The target was an ArsR-family transcriptional regulator from Pseudomonadota.

Target sequence: MRPHDKFIDQSKALAGEPRILILQWLKHSREHFSHQITGDPALIGVCVTLITEKLGMSQPTVSRHLDLLKQAGFLRVKKIGKWAFYSRDETAIDEYKAWLIEQV

Starting nanobody, numbered sequentially along the chain: QLQLVETGGGLVKPGGSLRLSCVVSGFTSDDYFMAWVRQAPGKELEWVSSIESSEGNTYYEDSVKGRFTISTDNAKNTLYLQMSSLKPEDTAVYYCARHEYYDTERTYWGQGTQVTVSS

This is the structural model for those sequences.
Amino acid sequence: MRPHDKFIDQSKALAGEPRILILQWLKHSREHFSHQITGDPALIGVCVTLITEKLGMSQPTVSRHLDLLKQAGFLRVKKIGKWAFYSRDETAIDEYKAWLIEQV
Amino acid sequence: QLQLVETGGGLVKPGGSLRLSCVVSGFTSDDYFMAWVRQAPGKELEWVSSIESSEGNTYYEDSVKGRFTISTDNAKNTLYLQMSSLKPEDTAVYYCARHEYYDTERTYWGQGTQVTVSS
């Protein structure tokens, strides 16, 4: 893999409005998902059902957006039984921001 | 019949303690979350605490951390919320809620129990 291939893939993952919205909402997850009964969204993450509801798209479509962001390294998933909770990977996001500042 | 029944609410002075109970019946799933959710007068529902069935992990809203403890007694099918160092802002109707994995769009609710913290 060439040195910049990871960052190019990350840039491609951000080229979609639903994926930008997901990242923005997860940055302030307590504000946007304060009614999540399964747990504090800032600690446990946000379940797919609530993200689906907020985007207003089908659950398969939303899961695909979440997978793209996860594959790019921007999201982590916490699985508890069959439940999946998504949160931001701030280290990976910070590395990408640093690359942008230096190279673009 | 699927039921969640809360008890243990009441009037208490600031700094006091209460223990809420929620007796659960009719559920057979092994994969669920149980939660306490509260609603102050004229306010929206606010998540307070939850516990999940598979690993027993517990979660708390920031303002109740260190003051409230969620627990279960599986032999009695009962969920508890031990509340201490109560403040006037904890005044609310407290609901027990259950969300099962296979019914991801449906949350089952109790009828609520009133907690009033007042001088």
């Amino acid at each position: 893999m060439r040195p910049h291939d990871k960052f190019i893939d990350q840039s491609k993952a951000l080229a979609g409005e639903p994926r930008i919205l997901i990242l923005q909402w997860l940055k302030h997850s307590r504000e946007h998902f304060s009614h999540q009964i399964t747990g504090d969204p800032a600690l446990i993450g946000v379940c797919v059902t609530l993200i689906t509801e907020k985007l207003g798209m089908s659950q398969p479509t939303v899961s695909r957006h979440l997978d793209l962001l996860k594959q790019a390294g921007f999201l982590r998933v916490k699985k508890i039984g069959k439940w999946a909770f998504y949160s931001r990977d701030e280290t990976a996001i910070d590395e990408y921001k640093a690359w942008l500042i230096e190279q673009v | 019949q699927l039921q969640l029944v809360e008890t243990g609410g009441g009037l208490v002075k600031p700094g006091g303690s209460l223990r809420l109970s929620c007796v659960v019946s009719g559920f057979t799933s092994d994969d669920y979350f149980m939660a306490w959710v509260r609603q102050a007068p004229g306010k929206e529902l606010e998540w307070v605490s939850s516990i999940e069935s598979s690993e027993g992990n517990t979660y708390y809203e920031d303002s109740v951390k260190g003051r409230f403890t969620i627990s279960t007694d599986n032999a009695k099918n009962t969920l508890y919320l031990q509340m201490s160092s109560l403040k006037p802002e904890d005044t609310a109707v407290y609901y027990c809620a259950r969300h099962e994995y296979y019914d991801t769009e449906r949350t089952y609710w109790g009828q609520g129990t009133q907690v009033t913290v007042s001088s």

All structures and binding effects described here were computed, and experiments would be needed to confirm them.

## Design 1: S50P+S54Y+Y101R

Introducing S50P+S54Y+Y101R into the starting nanobody decreased predicted affinity. Binder S50 in CDR2 had hydrogen-bonded to the backbone of target T38, which proline's side chain cannot do, while S54 had only grazed target I80 and G81. Binder Y101 in CDR3 had rested against target K82 and W83 and bonded to the K82 backbone. The mutant could not be placed reliably on the target, so its contacts were unknown. The starting sequence remained the working design.

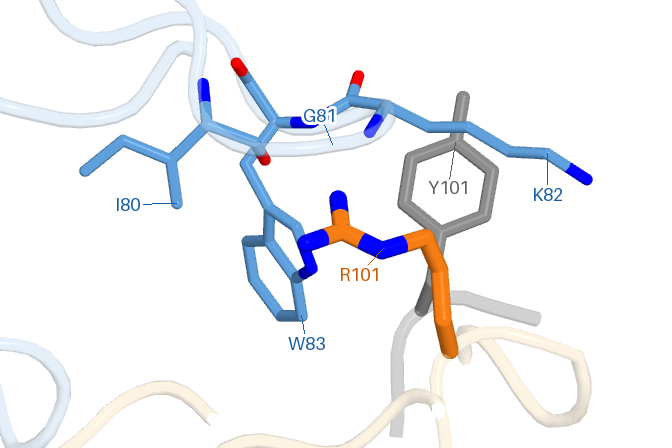
Y101R laid onto the earlier pose near target I80, G81, K82 and W83, with the old side chain gray, the new one orange and target residues blue. Here and below, any dashes link polar atoms that lie close in one sampled model; only those that persist from model to model count as bonds in the text.

## Design 2: H99Y+Y102D

H99Y+Y102D ranked lower than the working design and was dropped. In CDR3, H99 had lain against target I37 and W83, and Y102 had touched and hydrogen-bonded to target K82. Aspartate can in principle pair with lysine, but no dependable model of the complex emerged to support that. Crowding at position 99 and loss of the ring at 102 were both possible causes.

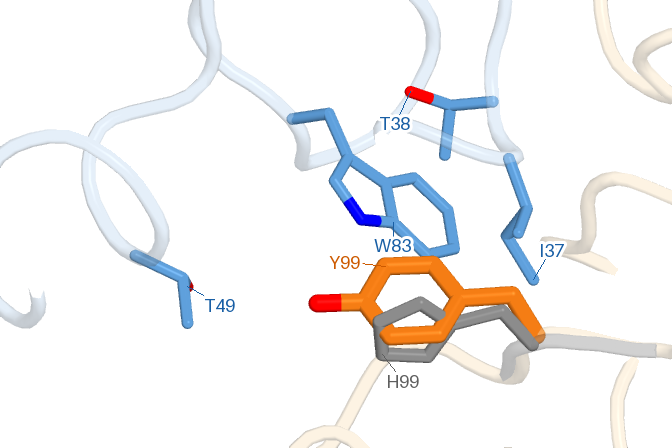
H99Y with target I37, T38, T49 and W83.

## Design 3: S54D+Y101N

With S54D+Y101N, the nanobody was predicted to bind more weakly, and neither mutation was kept. Its binding geometry was uncertain. Asparagine can form hydrogen bonds but lacks the broad face that tyrosine had offered target K82 and W83. The new charge at binder position 54, on the edge of the interface, may also have mattered.

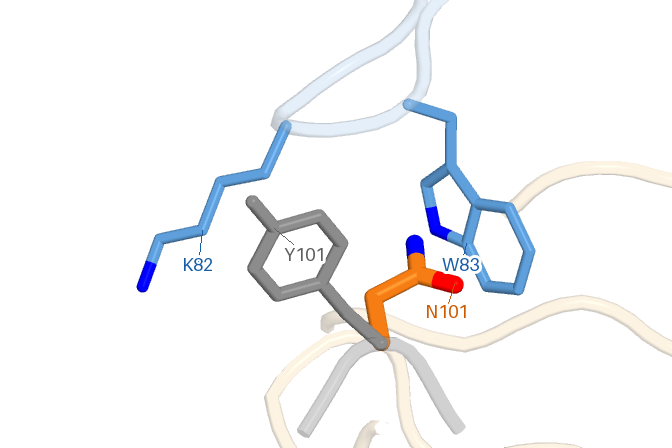
Y101N superimposed on the earlier pose beside target K82 and W83.

## Design 4: S50G+T107S

Predicted affinity decreased with S50G+T107S, leaving the working design unchanged. Glycine removed the hydroxyl that had bonded to the backbone of target T38, whereas binder T107 had only brushed target I37. That made S50G the likelier cause, although the mutations were not tested separately and the mutant had no convincing bound position.

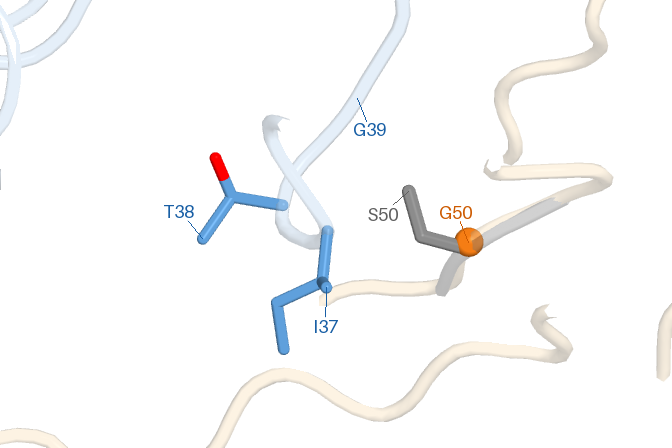
S50G laid onto the earlier pose near target I37, T38 and G39.

## Design 5: H99Y+Y101K

The pair H99Y+Y101K ranked lower and was set aside. Both original residues had touched target W83. One became a larger ring, and the other became a flexible, positively charged chain near target K82. Crowding or charge repulsion was plausible, but the modelled complex was too uncertain to show either.

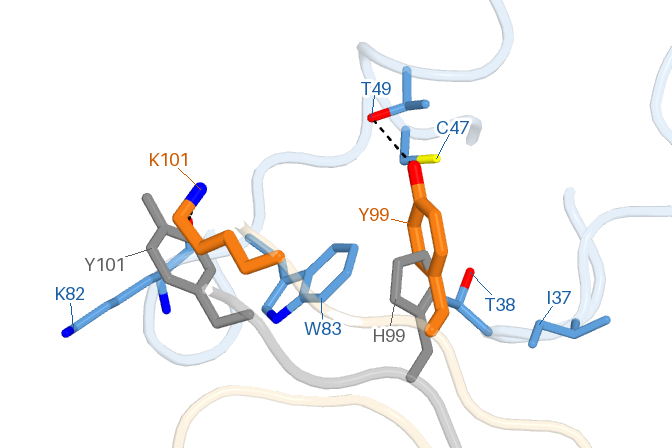
H99Y+Y101K among target residues including I37, T38, K82 and W83.

## Design 6: S54L+Y101G

S54L+Y101G was predicted to bind more weakly than the working design and was discarded. Glycine left no side chain to lie against target K82 and W83, and without a reliable placement, any contact by the leucine was unknown. Arginine, asparagine, lysine and glycine at binder position 101 had now all accompanied losses, suggesting that the aromatic ring mattered, though none had been tried alone.

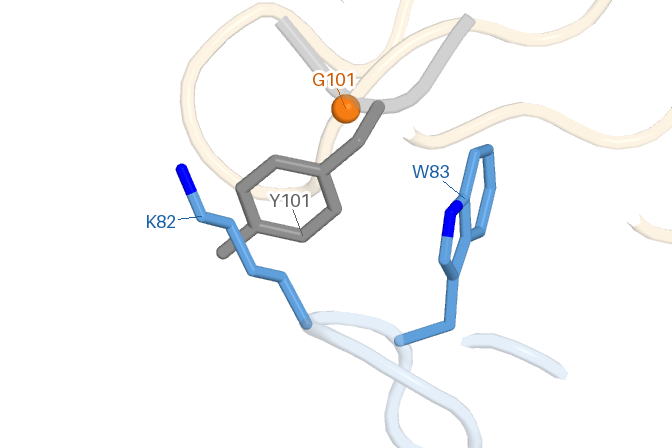
Y101G beside target K82 and W83.

## Design 7: E52W+Y59H+H99Y

Combining E52W+Y59H+H99Y lowered predicted affinity, so the starting sequence stayed in place. In CDR2, E52 had touched target I80 and Y59 had touched target I44. Tryptophan added considerable bulk at the first site, and histidine offered a smaller, more polar ring at the second. The new contacts could not be established, but this third loss involving H99Y hinted that tyrosine fitted poorly there.

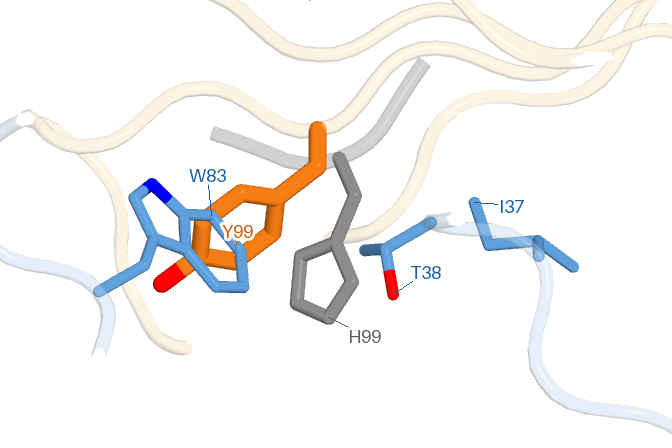
H99Y overlaid on the earlier pose with target I37, T38 and W83.

## Design 8: T58I+H99I+E105T

T58I+H99I+E105T greatly increased predicted affinity and became the working design. Binder I99 kept histidine's contacts with target I37 and W83 and also reached target T38. A branched, nonpolar side chain probably suited this largely hydrophobic patch better than histidine or the longer tyrosine.

Binder T105 lightly touched target T49 and W83, where glutamate had made no lasting contact. Position 58 had no steady partner before or after. The contacts pointed toward H99I, but the gain could only be assigned to the three mutations together.

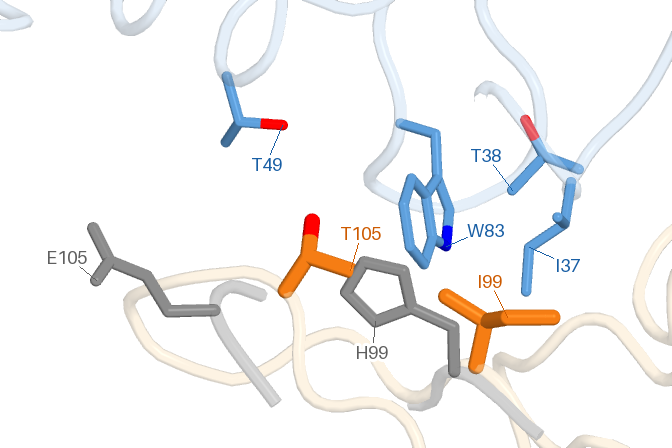
H99I+E105T with target I37, T38, T49 and W83.

## Design 9: F33Y+E100Q

F33Y+E100Q ranked far lower than the new working design and was not kept. Binder F33 in CDR1 had nestled among target T38, I80, W83 and F85, while E100 had merely skimmed target W83. No trustworthy bound structure was obtained. One reading was that the mostly nonpolar pocket could not accommodate tyrosine's hydroxyl, which needs both room and a hydrogen-bond partner.

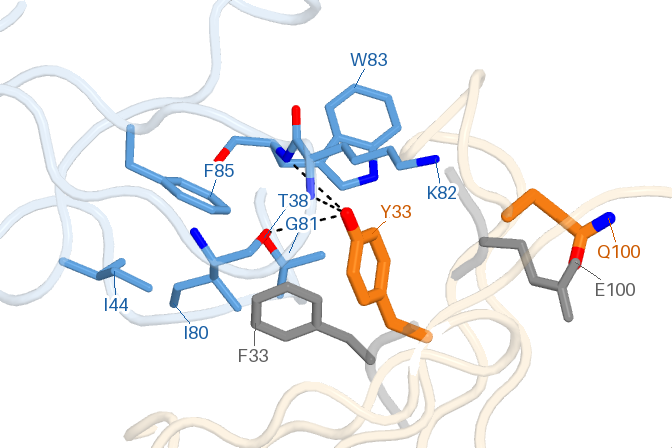
F33Y+E100Q with target residues including T38, I44, I80, W83 and F85.

## Design 10: F33Q+T107I

Predicted affinity fell sharply with F33Q+T107I, and the working design stood. Glutamine replaced the ring that had contacted target I80, W83 and F85 with a flexible, polar amide. Binder T107 had only a marginal contact with target I37, so lost hydrophobic packing at position 33 seemed the likelier explanation, although the mutant's placement was unresolved.

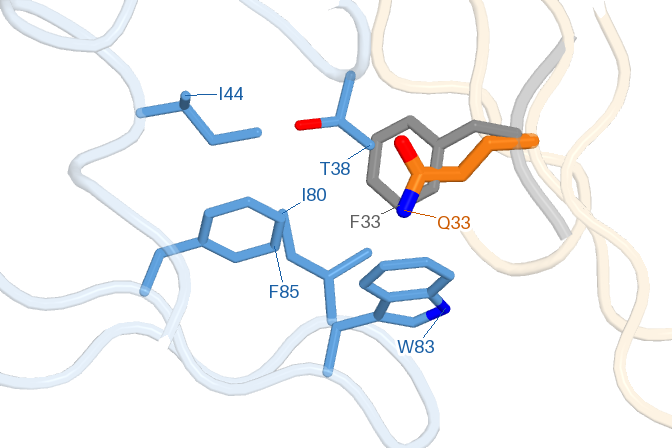
F33Q laid onto the earlier pose among target T38, I44, I80, W83 and F85.

## Design 11: D103A+T104G

The nanobody carrying D103A+T104G was predicted to bind more tightly, and both mutations were carried forward. Neither CDR3 position touched the target consistently before or after, so contacts did not explain the gain. Removing a charge and allowing more backbone freedom might have helped the loop settle.

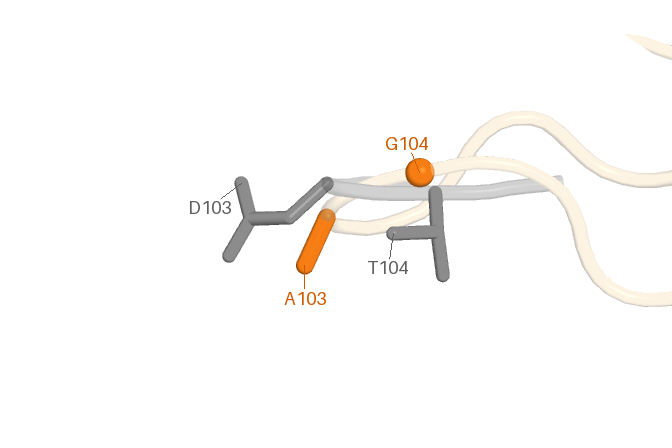
D103A+T104G, with no target residue close enough to be drawn.

## Design 12: E52D+E55G

E52D+E55G ranked higher and became the working design. Binder D52 kept the contact with target I80 using a shorter side chain of the same charge, and position 55 remained without a steady partner. Other binder residues gained contacts: F33 with target I44, S50 with target T38, and N57 with target I80. Trimming the two glutamates may have let CDR2 and its neighbors sit closer, showing how a mutation could act through the residues around it.

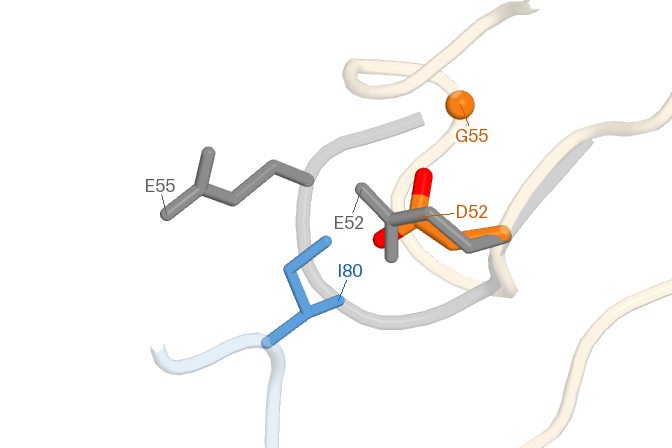
E52D+E55G with target I80.

## Design 13: F33Y+E100G

With F33Y+E100G, binding was predicted to be much weaker, and the pair was rejected. In the working design, binder F33 lay against target T38, I44, I80, W83 and F85, while E100 only grazed target W83. The mutant gave no credible bound arrangement. Every polar replacement of F33 had accompanied a large loss, consistent with a pocket favoring phenylalanine. However, F33Y had always come with a mutation of E100, so a role for that glutamate could not be excluded.

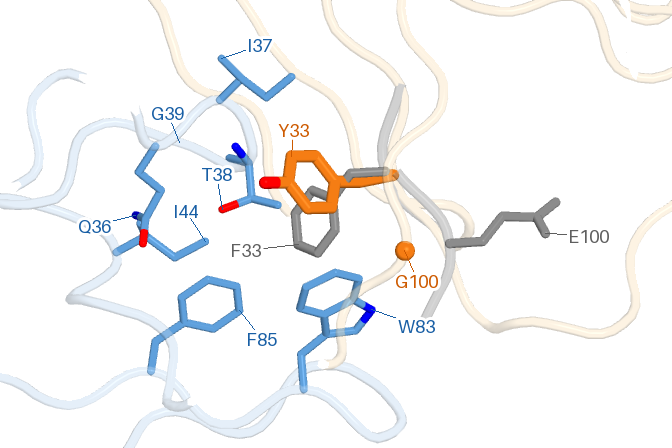
F33Y+E100G superimposed on the earlier pose near target residues including I37, T38, I44, W83 and F85.

## Design 14: Y59M+Y101D

Y59M+Y101D decreased predicted affinity and was not adopted. Binder Y59 had lain along target G39, L43 and I44 and hydrogen-bonded to target K78. Methionine, lacking both ring and hydroxyl, retained only G39 and I44. Binder D101 just brushed target W83, whereas tyrosine had rested against both K82 and W83.

Nearby contacts shifted too. Binder T105 lost its hydrogen bond to target T49 and its packing against target W83, while binder Y102 took up both partners, bonding to T49 through backbone. This exchange apparently did not compensate for the two lost tyrosines.

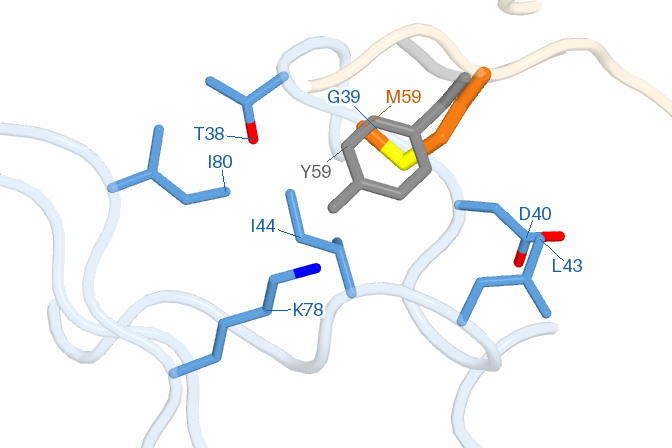
Y59M with target residues including G39, L43, I44 and K78.

## Design 15: D31N+Y32F

The CDR1 pair D31N+Y32F ranked lower, so the working design was retained. Binder D31 had touched target G81 and K82 and hydrogen-bonded to target W83 and the K82 backbone. Asparagine preserved the K82 interactions but lost those with G81 and W83, perhaps because a neutral amide accepts hydrogen bonds less strongly than a carboxylate. Binder position 32 had only a glancing contact with target W83 with either ring.

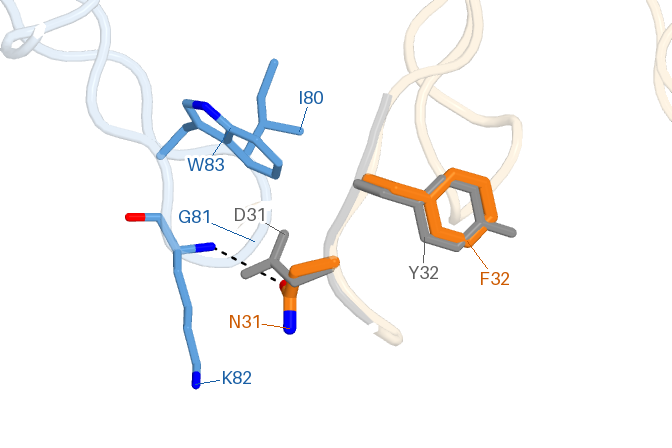
D31N+Y32F beside target I80, G81, K82 and W83.

## Design 16: D31E+Y59A

D31E+Y59A produced a large decrease in predicted affinity and was dropped. Binder E31 still touched target G81 and K82 and bonded to the K82 backbone, but lost the hydrogen bond to target W83. Since the charge was unchanged, length seemed to matter as well.

Binder A59 only skimmed target G39 and D40, giving up tyrosine's contacts with target L43, I44 and K78. Elsewhere, binder F33 lost target I44, and binder T105 traded packing against target W83 for a hydrogen bond. Alanine's small surface might explain why this loss exceeded that of the methionine design, though the accompanying mutations differed.

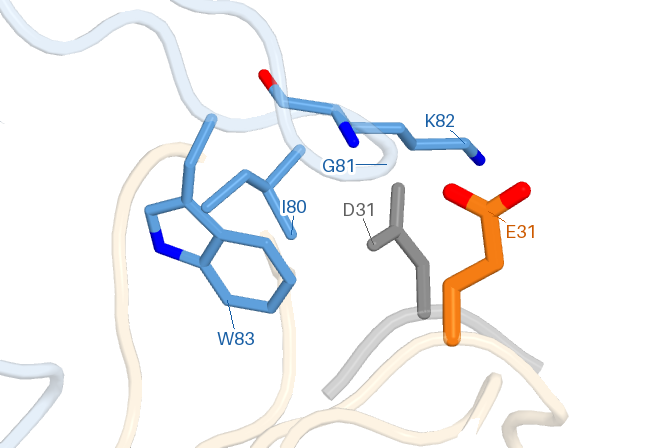
D31E with target I80, G81, K82 and W83.

## The final design and what the predictions favored

Design 12 was the best overall. It carried E52D+E55G+T58I+H99I+D103A+T104G+E105T and ranked far higher than the start, with moderate confidence in its predicted interface.

Final sequence: QLQLVETGGGLVKPGGSLRLSCVVSGFTSDDYFMAWVRQAPGKELEWVSSIDSSGGNIYYEDSVKGRFTISTDNAKNTLYLQMSSLKPEDTAVYYCARIEYYAGTRTYWGQGTQVTVSS

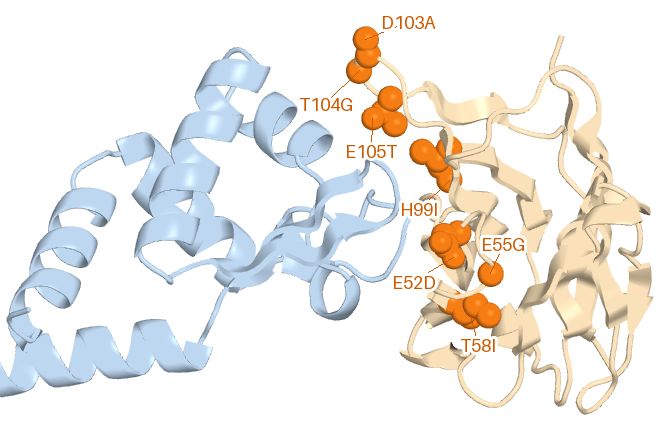
The whole final complex, with the target pale blue, the binder pale orange and side chains that differ from the start as orange spheres.

The predictions favored a binder that covered the target's hydrophobic side chains with closely fitting nonpolar ones. Phenylalanine at binder position 33 met target T38, I44, I80, W83 and F85, and isoleucine at 99 bridged target I37, T38 and W83. Binder A35, V37, W47 and W109 also surrounded target I37, and binder D62 formed a salt bridge with target R30 despite lying near the like-charged target D40. None of these five was varied.

Around that core, the favored binder residues were aspartate at 31 for hydrogen bonds to target K82 and W83, serine at 50 for the backbone of target T38, tyrosine at 59 for target L43, I44 and K78, and tyrosine at 101 against target K82 and W83. Smaller side chains were favored in combination: aspartate at 52 beside target I80, threonine at 105 beside target T49, and glycine or alanine at the noncontacting positions 55, 103 and 104.

Because mutations always came in groups, each single-position preference remained an inference. Within that limit, the predictions argued against adding polarity at binder position 33, placing tyrosine at 99, replacing S50, removing the rings at 59 or 101, and making even conservative changes to D31.